# Reading a nanobody interface on GAH_00148

Our target is the DNA-binding protein GAH_00148, or possibly one domain of it: MDDLEEIRRRKLMELQAQRQKELEELARQEEMARKIQEQKKAILRVILEPEARERLTRIRLAHPEVAEAVENQLIALAQSGRLRSKISDEMLKEILRRAMPQKRETKIIRK

Our starting binder is a nanobody of 121 residues: QVQLQESGGGVVGPGGSLRLACAFSGRTSGILLIAWFRQTPGEERDFVAAILLGNGITSYGDFVEGRFTITRDNAKNTVNLQMNFLKPEDTADYYCAALRVTRSGQLYFYWGQGTQVTVSS

Predicted starting complex, target first:
Amino acid sequence: MDDLEEIRRRKLMELQAQRQKELEELARQEEMARKIQEQKKAILRVILEPEARERLTRIRLAHPEVAEAVENQLIALAQSGRLRSKISDEMLKEILRRAMPQKRETKIIRK
Amino acid sequence: QVQLQESGGGVVGPGGSLRLACAFSGRTSGILLIAWFRQTPGEERDFVAAILLGNGITSYGDFVEGRFTITRDNAKNTVNLQMNFLKPEDTADYYCAALRVTRSGQLYFYWGQGTQVTVSS
């Protein structure tokens, strides 16, 4: 019996098992992220007027990090109890104007 | 830690009405909204209606077309869905859901067990 051959076979099986565990964990993480996005979508459906919700969807396609930051701010606003009515498209544009970087000849723009 | 109990489902003819109720209990602090969803077998869940508990702002799915009204009964920790002019396509399992947001901003979504609505000719 070749002891080196048995050791190599055993290590190959261990690597395959480890890869399987890693794939299962990745799938679990993707499912959790999907559920979180569904939850955020439910909140936004209630607090945004339809045109504002559509604008945010378009922004997510072009600037996903800006969309995420704005969504979190809107959820915090709703949680604070300061929201008096649904957020209109005009109000969303103002929120985006303040949240997006702007270039000026004399100023450093922050995120 | 949030418990949801739906009631009010049943069988009704086309054009009829039903009133669903969602009683919520347990750790109710921080519940931002209560929503209704519906599902037919093999389909994705459809958004029906939601209400923000703090200020009463509501939203409805497009298919509702003014036929349903979501309301809150503050005295009983209950959210109701009044469904009028029911159509056969409204046949589904109706689920109540609660969205709780913690002080740290974490989101928790709780589901009830569902109540069946059947609209048959």
């Amino acid at each position: 019996m070749d002891d080196l051959e048995e050791i190599r076979r055993r290590k190959l099986m261990e690597l395959q098992a480890q890869r399987q565990k890693e794939l299962e964990e990745l799938a679990r993480q993707e499912e959790m992220a999907r559920k979180i996005q569904e939850q955020k979508k439910a909140i936004l459906r209630v607090i945004l007027e339809p045109e504002a919700r559509e604008r945010l969807t378009r922004i997510r396609l072009a600037h996903p990090e800006v969309a995420e930051a704005v969504e979190n701010q809107l959820i915090a606003l709703a949680q604070s109890g300061r929201l008096r009515s649904k957020i209109s498209d005009e109000m969303l544009k103002e929120i985006l104007r303040r949240a997006m970087p702007q270039k000026r000849e004399t100023k450093i723009i922050r995120k | 830690q949030v418990q949801l109990q739906e009631s009010g489902g049943g069988v009704v003819g086309p054009g009829g009405s039903l009133r669903l109720a969602c009683a919520f209990s347990g750790r109710t602090s921080g519940i931002l909204l209560i929503a209704w969803f519906r599902q037919t077998p093999g389909e994705e869940r459809d958004f029906v209606a939601a209400i923000l508990l703090g200020n009463g702002i509501t939203s409805y799915g497009d298919f509702v077309e003014g036929r349903f009204t979501i309301t809150r009964d503050n005295a009983k920790n209950t959210v109701n869905l009044q469904m009028n002019f029911l159509k056969p396509e409204d046949t589904a399992d109706y689920y109540c859901a609660a969205l709780r947001v913690t002080r740290s901003g974490q989101l928790y979504f709780y589901w009830g067990q569902g109540t069946q609505v059947t609209v048959s000719s």

Let's look at the site. The nanobody sits against two helical stretches of the target, one bearing Gln39, Ile43 and Val46, the other Ala78 and Gln79, and against a loop running from Leu83 to Lys86. All three of its CDR loops take part. I number residues sequentially along each chain, without an antibody numbering scheme.

Every structure and binding effect I describe is computed, and none has been measured. We compare each mutant with the current lead, the best design so far, beginning with the starting nanobody.

## CDR3 and CDR1 against the helices

We begin in CDR3 with Arg103Leu, and my prediction is that it leaves binding about unchanged. The arginine only grazes the target's Gln79, and the mutant has no reliable pose to inspect. I infer that the positive charge contributes little here. We keep the starting design.

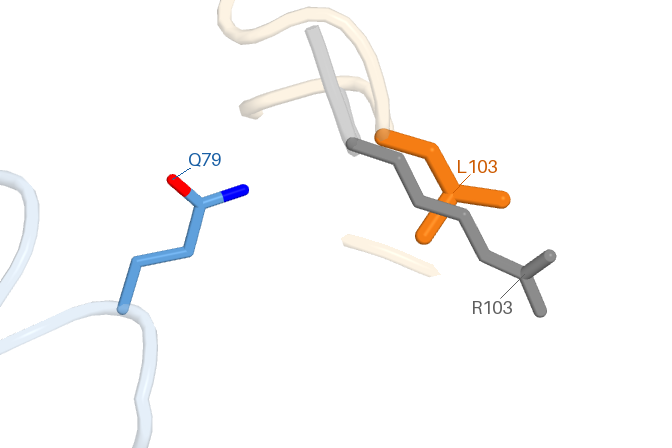
Arg103Leu beside the target's Gln79, with the old side chain in gray, the new one in orange and target residues in blue. Dashes in these pictures mark polar contacts in a single prediction; the text follows the consensus of the predictions, so the two can differ.

Next is Leu32Phe, in CDR1. Of the two, the current lead and this mutant, the better predicted binder is the lead. Leu32 rests against the target's Ile43 and Ala78, a nonpolar patch suited to an aliphatic side chain. A rigid ring may be too bulky there, although the mutant's pose is too uncertain to show a clash.

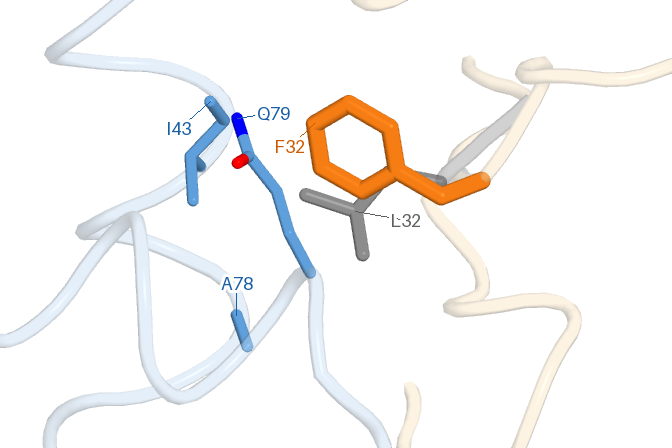
Leu32Phe with the target's Ile43, Ala78 and Gln79.

Our calculations indicate that Val101Leu, in CDR3, disfavors complex formation. Val101 lies against the target's Gln79 and also hydrogen-bonds to it through its own backbone. We get no dependable placement for the mutant, but a longer side chain could make that close approach harder.

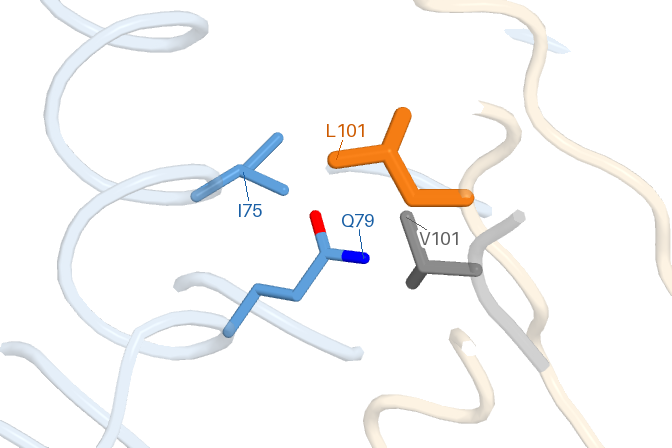
Val101Leu with the target's Ile75 and Gln79.

Back in CDR1, I expect Leu33Lys to weaken binding. Leu33 makes a hydrophobic contact with the target's Ile43. Lysine would bring a charge to that greasy surface, near the target's positive Arg45. That is a plausible cost, though the mutant cannot be positioned with confidence.

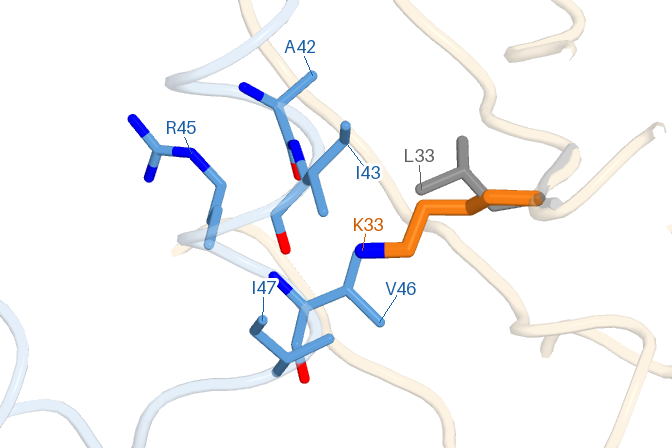
Leu33Lys laid onto the earlier design's pose, with the target's Ala42, Ile43, Arg45, Val46 and Ile47.

Between the current lead and the Leu32Ile mutant, neither is the better predicted binder. Isoleucine has leucine's size and nonpolar character, so it may serve equally well against the target's Ile43 and Ala78, where phenylalanine does not. Its pose is uncertain, so this remains an inference. Leu32 stays.

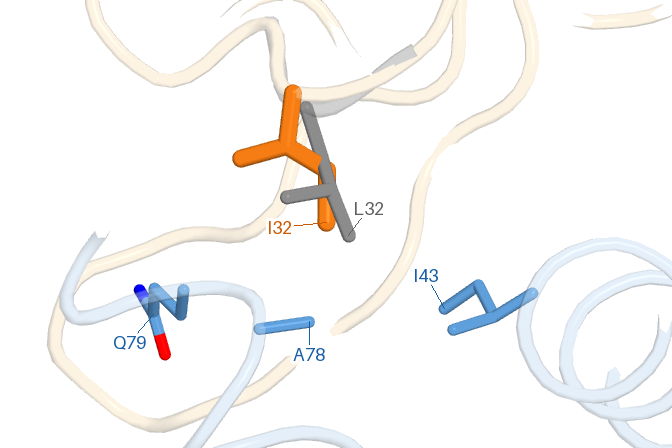
Leu32Ile with the target's Ile43, Ala78 and Gln79.

## CDR2 and the target's loop

Our calculations indicate that Ile57Glu, in CDR2, works against complex formation. Ile57 lies along the target's Leu83, Ser85 and Lys86. You might expect glutamate to pair with that lysine, but no trustworthy pose emerges. My reading is that losing the nonpolar contact costs more than the charge can return.

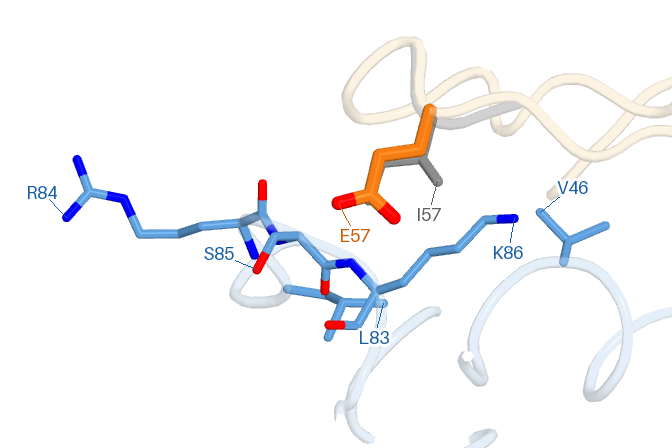
Ile57Glu laid onto the earlier design's pose, with the target's Val46 and Leu83 through Lys86.

At the same position, my prediction is that Ile57Leu strengthens binding. Leucine keeps the contacts with the target's Ser85 and Lys86 but gives up Leu83. Nearby, the binder's Ser59 now leans on the target's Arg45, while the binder's Leu52 eases away from Val46. This exchange does not clearly explain the gain; perhaps leucine's branching lets CDR2 settle more comfortably. The mutant becomes the current lead, and we carry Leu57 forward.

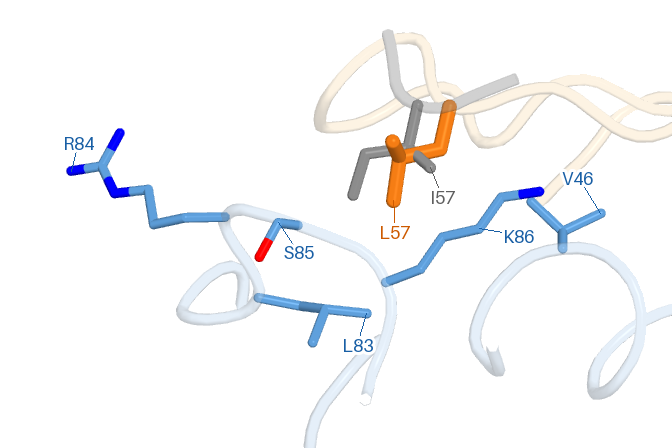
Ile57Leu with the target's Val46 and Leu83 through Lys86.

## Around Gln79, Ile43 and Arg45

Now take Arg103Asn, in CDR3. Of the current lead and this mutant, neither is predicted to bind better. Asparagine skims the target's Gln79 just as arginine does. With charged, nonpolar and neutral polar residues all faring alike, this position looks peripheral, and we leave it as arginine.

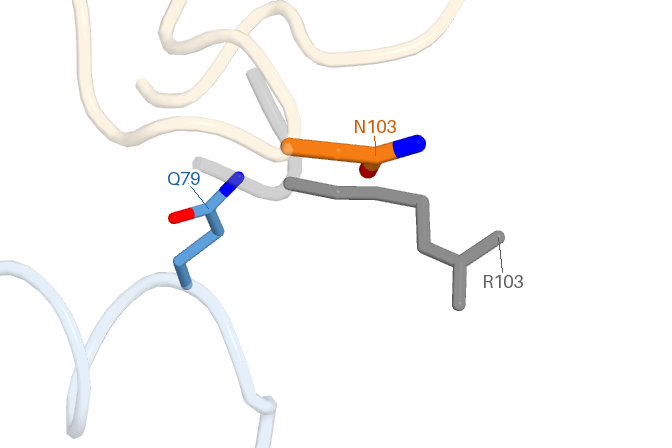
Arg103Asn beside the target's Gln79.

The calculations indicate that Leu33Phe, in CDR1, disfavors the complex. Leu33 touches the target's Ile43, and we have no reliable picture of where the ring goes. Since both lysine and phenylalanine fall short, I infer that this spot needs a suitable shape as well as a nonpolar surface.

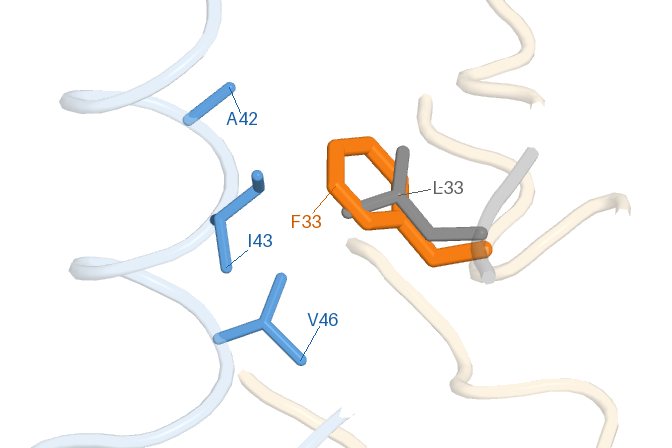
Leu33Phe with the target's Ala42, Ile43 and Val46.

I expect Ser59Asp, in CDR2, to leave binding much as it is. Serine hydrogen-bonds to the backbone of the target's Arg45 and sits against Arg45 and Val46. Aspartate keeps the packing but trades that bond for salt bridges to the target's Arg45 and Lys86. Meanwhile the binder's Leu57 picks up Leu83, and its Leu33 loses Ile43. These gains and losses may cancel, particularly as exposed salt bridges compete with water. Ser59 stays.

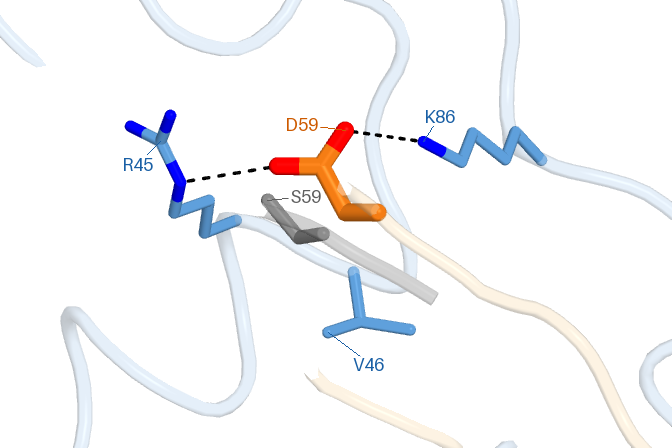
Ser59Asp with the target's Arg45, Val46 and Lys86.

We return to Val101Leu, this time with Leu57 in place. Of the two designs, the better predicted binder is the current lead. Here valine nestles against the target's Ile75 and Gln79, with its backbone bonded to Gln79. The mutant again lacks a convincing pose, and the repeated result suggests little room for a longer side chain.

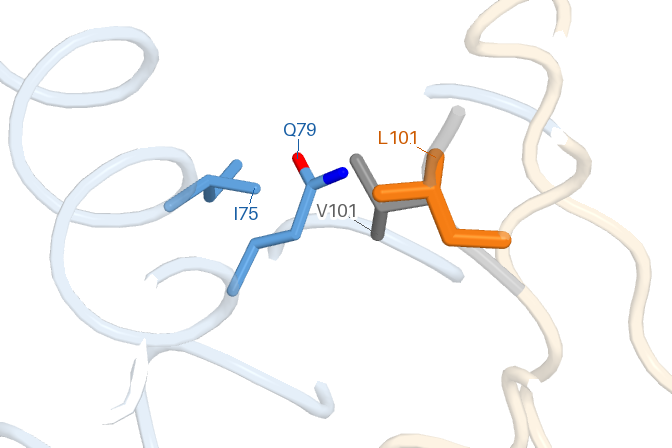
Val101Leu with the target's Ile75 and Gln79.

## CDR2 near Val46 and Lys86

Our calculations indicate that Thr58Val is roughly neutral toward complex formation. Thr58 hydrogen-bonds to the target's Lys86 through its backbone, and valine does the same. Swapping a hydroxyl for a methyl group leaves the main chain's chemistry intact, which probably explains the tie. We keep threonine.

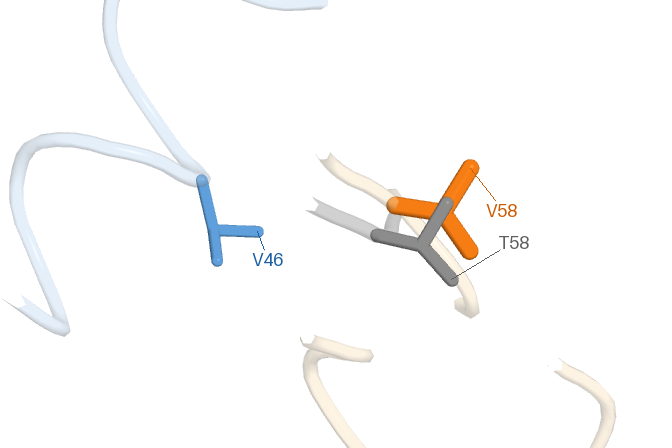
Thr58Val with the target's Val46.

My prediction for Leu52Phe is that it greatly weakens binding. In the current lead, Leu52 only brushes the target's Val46, Ile47 and Leu83, so a bigger hydrophobic residue might seem a way to close the gap. Yet the mutant finds no credible pose. The ring may not fit, or it may disturb CDR2 itself; such light contacts do not explain a loss this large.

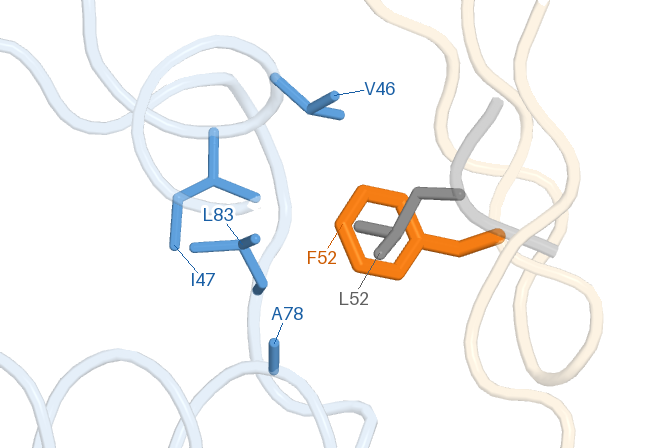
Leu52Phe with the target's Val46, Ile47, Ala78 and Leu83.

Set the Thr58Glu mutant beside the current lead, and neither comes out as the better predicted binder. Glutamate makes only glancing contact with the target's Val46 and Lys86, forms no salt bridge and loses the backbone hydrogen bond. The binder's Leu52 regains its hold on Val46, which may compensate. Position 58 seems tolerant, and the lead is unchanged.

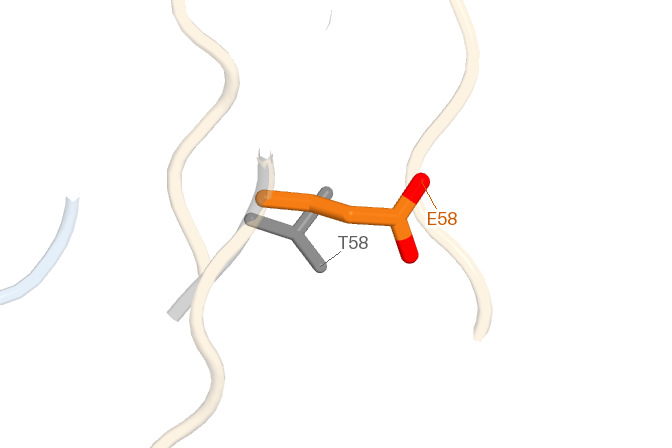
Thr58Glu, with no target residue close enough to be drawn.

## CDR3 along the helices

The calculations indicate that Leu99Phe is about neutral toward the complex. Leucine rests on the target's Ile43; phenylalanine keeps that contact and reaches Gln39 too, while the binder's Leu57 picks up Leu83. There is apparently room for a ring here, but the extra contact brings no predicted advantage. Leu99 stays.

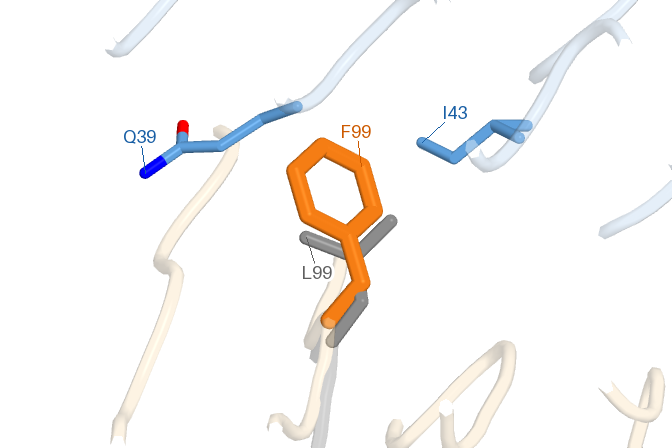
Leu99Phe with the target's Gln39 and Ile43.

I expect Phe109Tyr to strengthen binding greatly. Phenylalanine lies against the target's Gln39, whereas tyrosine spans Ile36, Gln39 and Lys40. Elsewhere, the binder's Leu33 gains contact with the target's Ala42 and Val46, and its framework residue Phe37 meets Glu38. The model shows no hydrogen bond from the new hydroxyl. I infer that a ring with a polar tip suits this partly polar surface and helps the nanobody seat more fully along the helix. This mutant, carrying Leu57 and Tyr109, becomes the current lead.

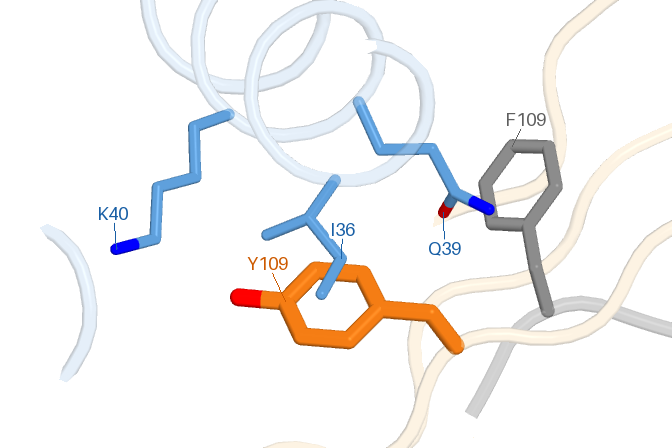
Phe109Tyr with the target's Ile36, Gln39 and Lys40.

Of the current lead and the Ala97Ser mutant, neither is predicted to be the better binder. Both small side chains sit against the target's Gln39. With serine, the binder's Trp111 gains a hydrogen bond to Gln39, while the backbones of its Leu99 and Tyr110 lose theirs. The glutamine seems to change partners without net benefit, so we keep Ala97.

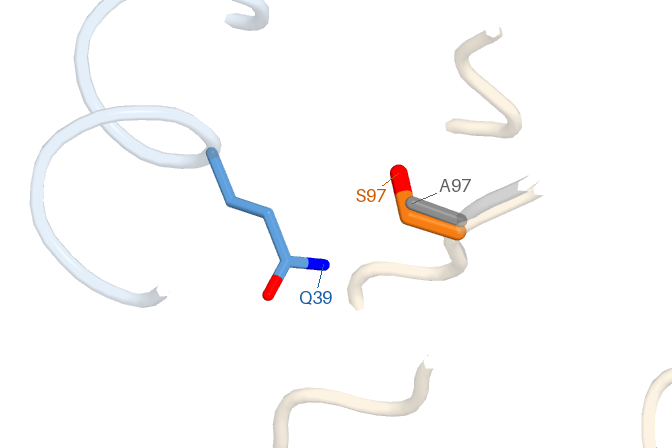
Ala97Ser with the target's Gln39.

Our calculations indicate that Val101Gly strongly disfavors complex formation. Glycine loses valine's packing and backbone hydrogen bond with the target's Gln79, barely reaching it, and the pose shifts. The binder's Leu32 moves from the target's Ala78 to Gln79, and its Leu33 lets go of Ala42 and Val46. New packing and a backbone bond from the binder's Leu107 to Gln39 do not make up the difference. Taken with the leucine results, this suggests that compact, branched valine both fits the space and steadies CDR3.

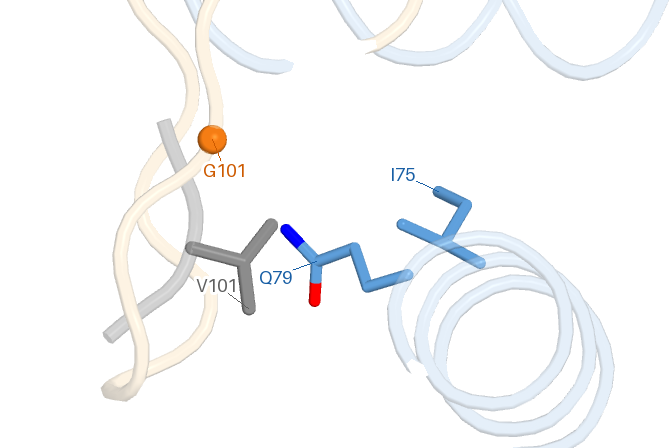
Val101Gly with the target's Ile75 and Gln79.

## What this target wants from a binder

The best design overall carries Ile57Leu and Phe109Tyr. It has a confidently modelled interface and is predicted to bind far better than the starting nanobody: QVQLQESGGGVVGPGGSLRLACAFSGRTSGILLIAWFRQTPGEERDFVAAILLGNGLTSYGDFVEGRFTITRDNAKNTVNLQMNFLKPEDTADYYCAALRVTRSGQLYYYWGQGTQVTVSS

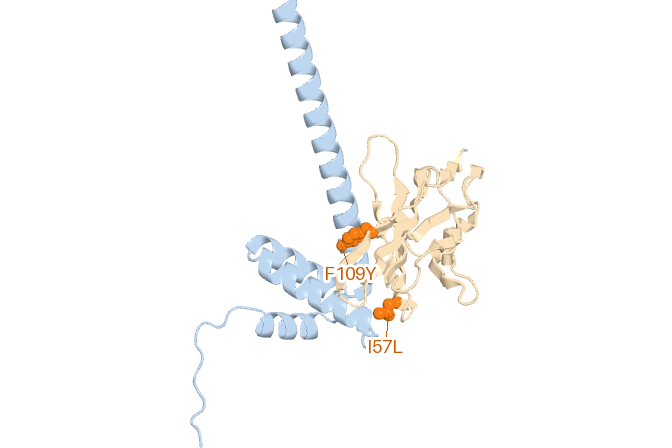
The whole final complex, with the target in pale blue, the binder in pale orange and the side chains that differ from the start as orange spheres.

The predictions favor medium-sized aliphatic side chains over the target's hydrophobic patch of Ala42, Ile43, Val46 and Ala78. Leucines at binder positions 32, 33 and 52 cover it, with isoleucine tolerated at 32. Leu99 also meets Ile43, and phenylalanine is acceptable in its place. Against the target's loop, position 57 does best with leucine, supported by a hydrogen bond from the binder's Asn55 to the backbone of Leu83.

In CDR3, the predictions favor tyrosine at 109, across the target's Ile36, Gln39 and Lys40, and valine at 101, against Gln79. These two target glutamines anchor the loop's backbone, Gln39 at binder positions 98, 99 and 110, and Gln79 at 101 and 102. The framework contributes too: the binder's own Arg45 forms salt bridges with the target's Glu31 and Glu38, though no mutation tests their value.

The models argue against phenylalanine at 32, 33 and especially 52, lysine at 33, glutamate at 57, and either lengthening or removing the side chain at 101. Positions 58, 59, 97 and 103 accept the substitutions tried without predicted gain, even when new salt bridges form. What the predictions favor here is a well-fitting shape over added bulk or charge.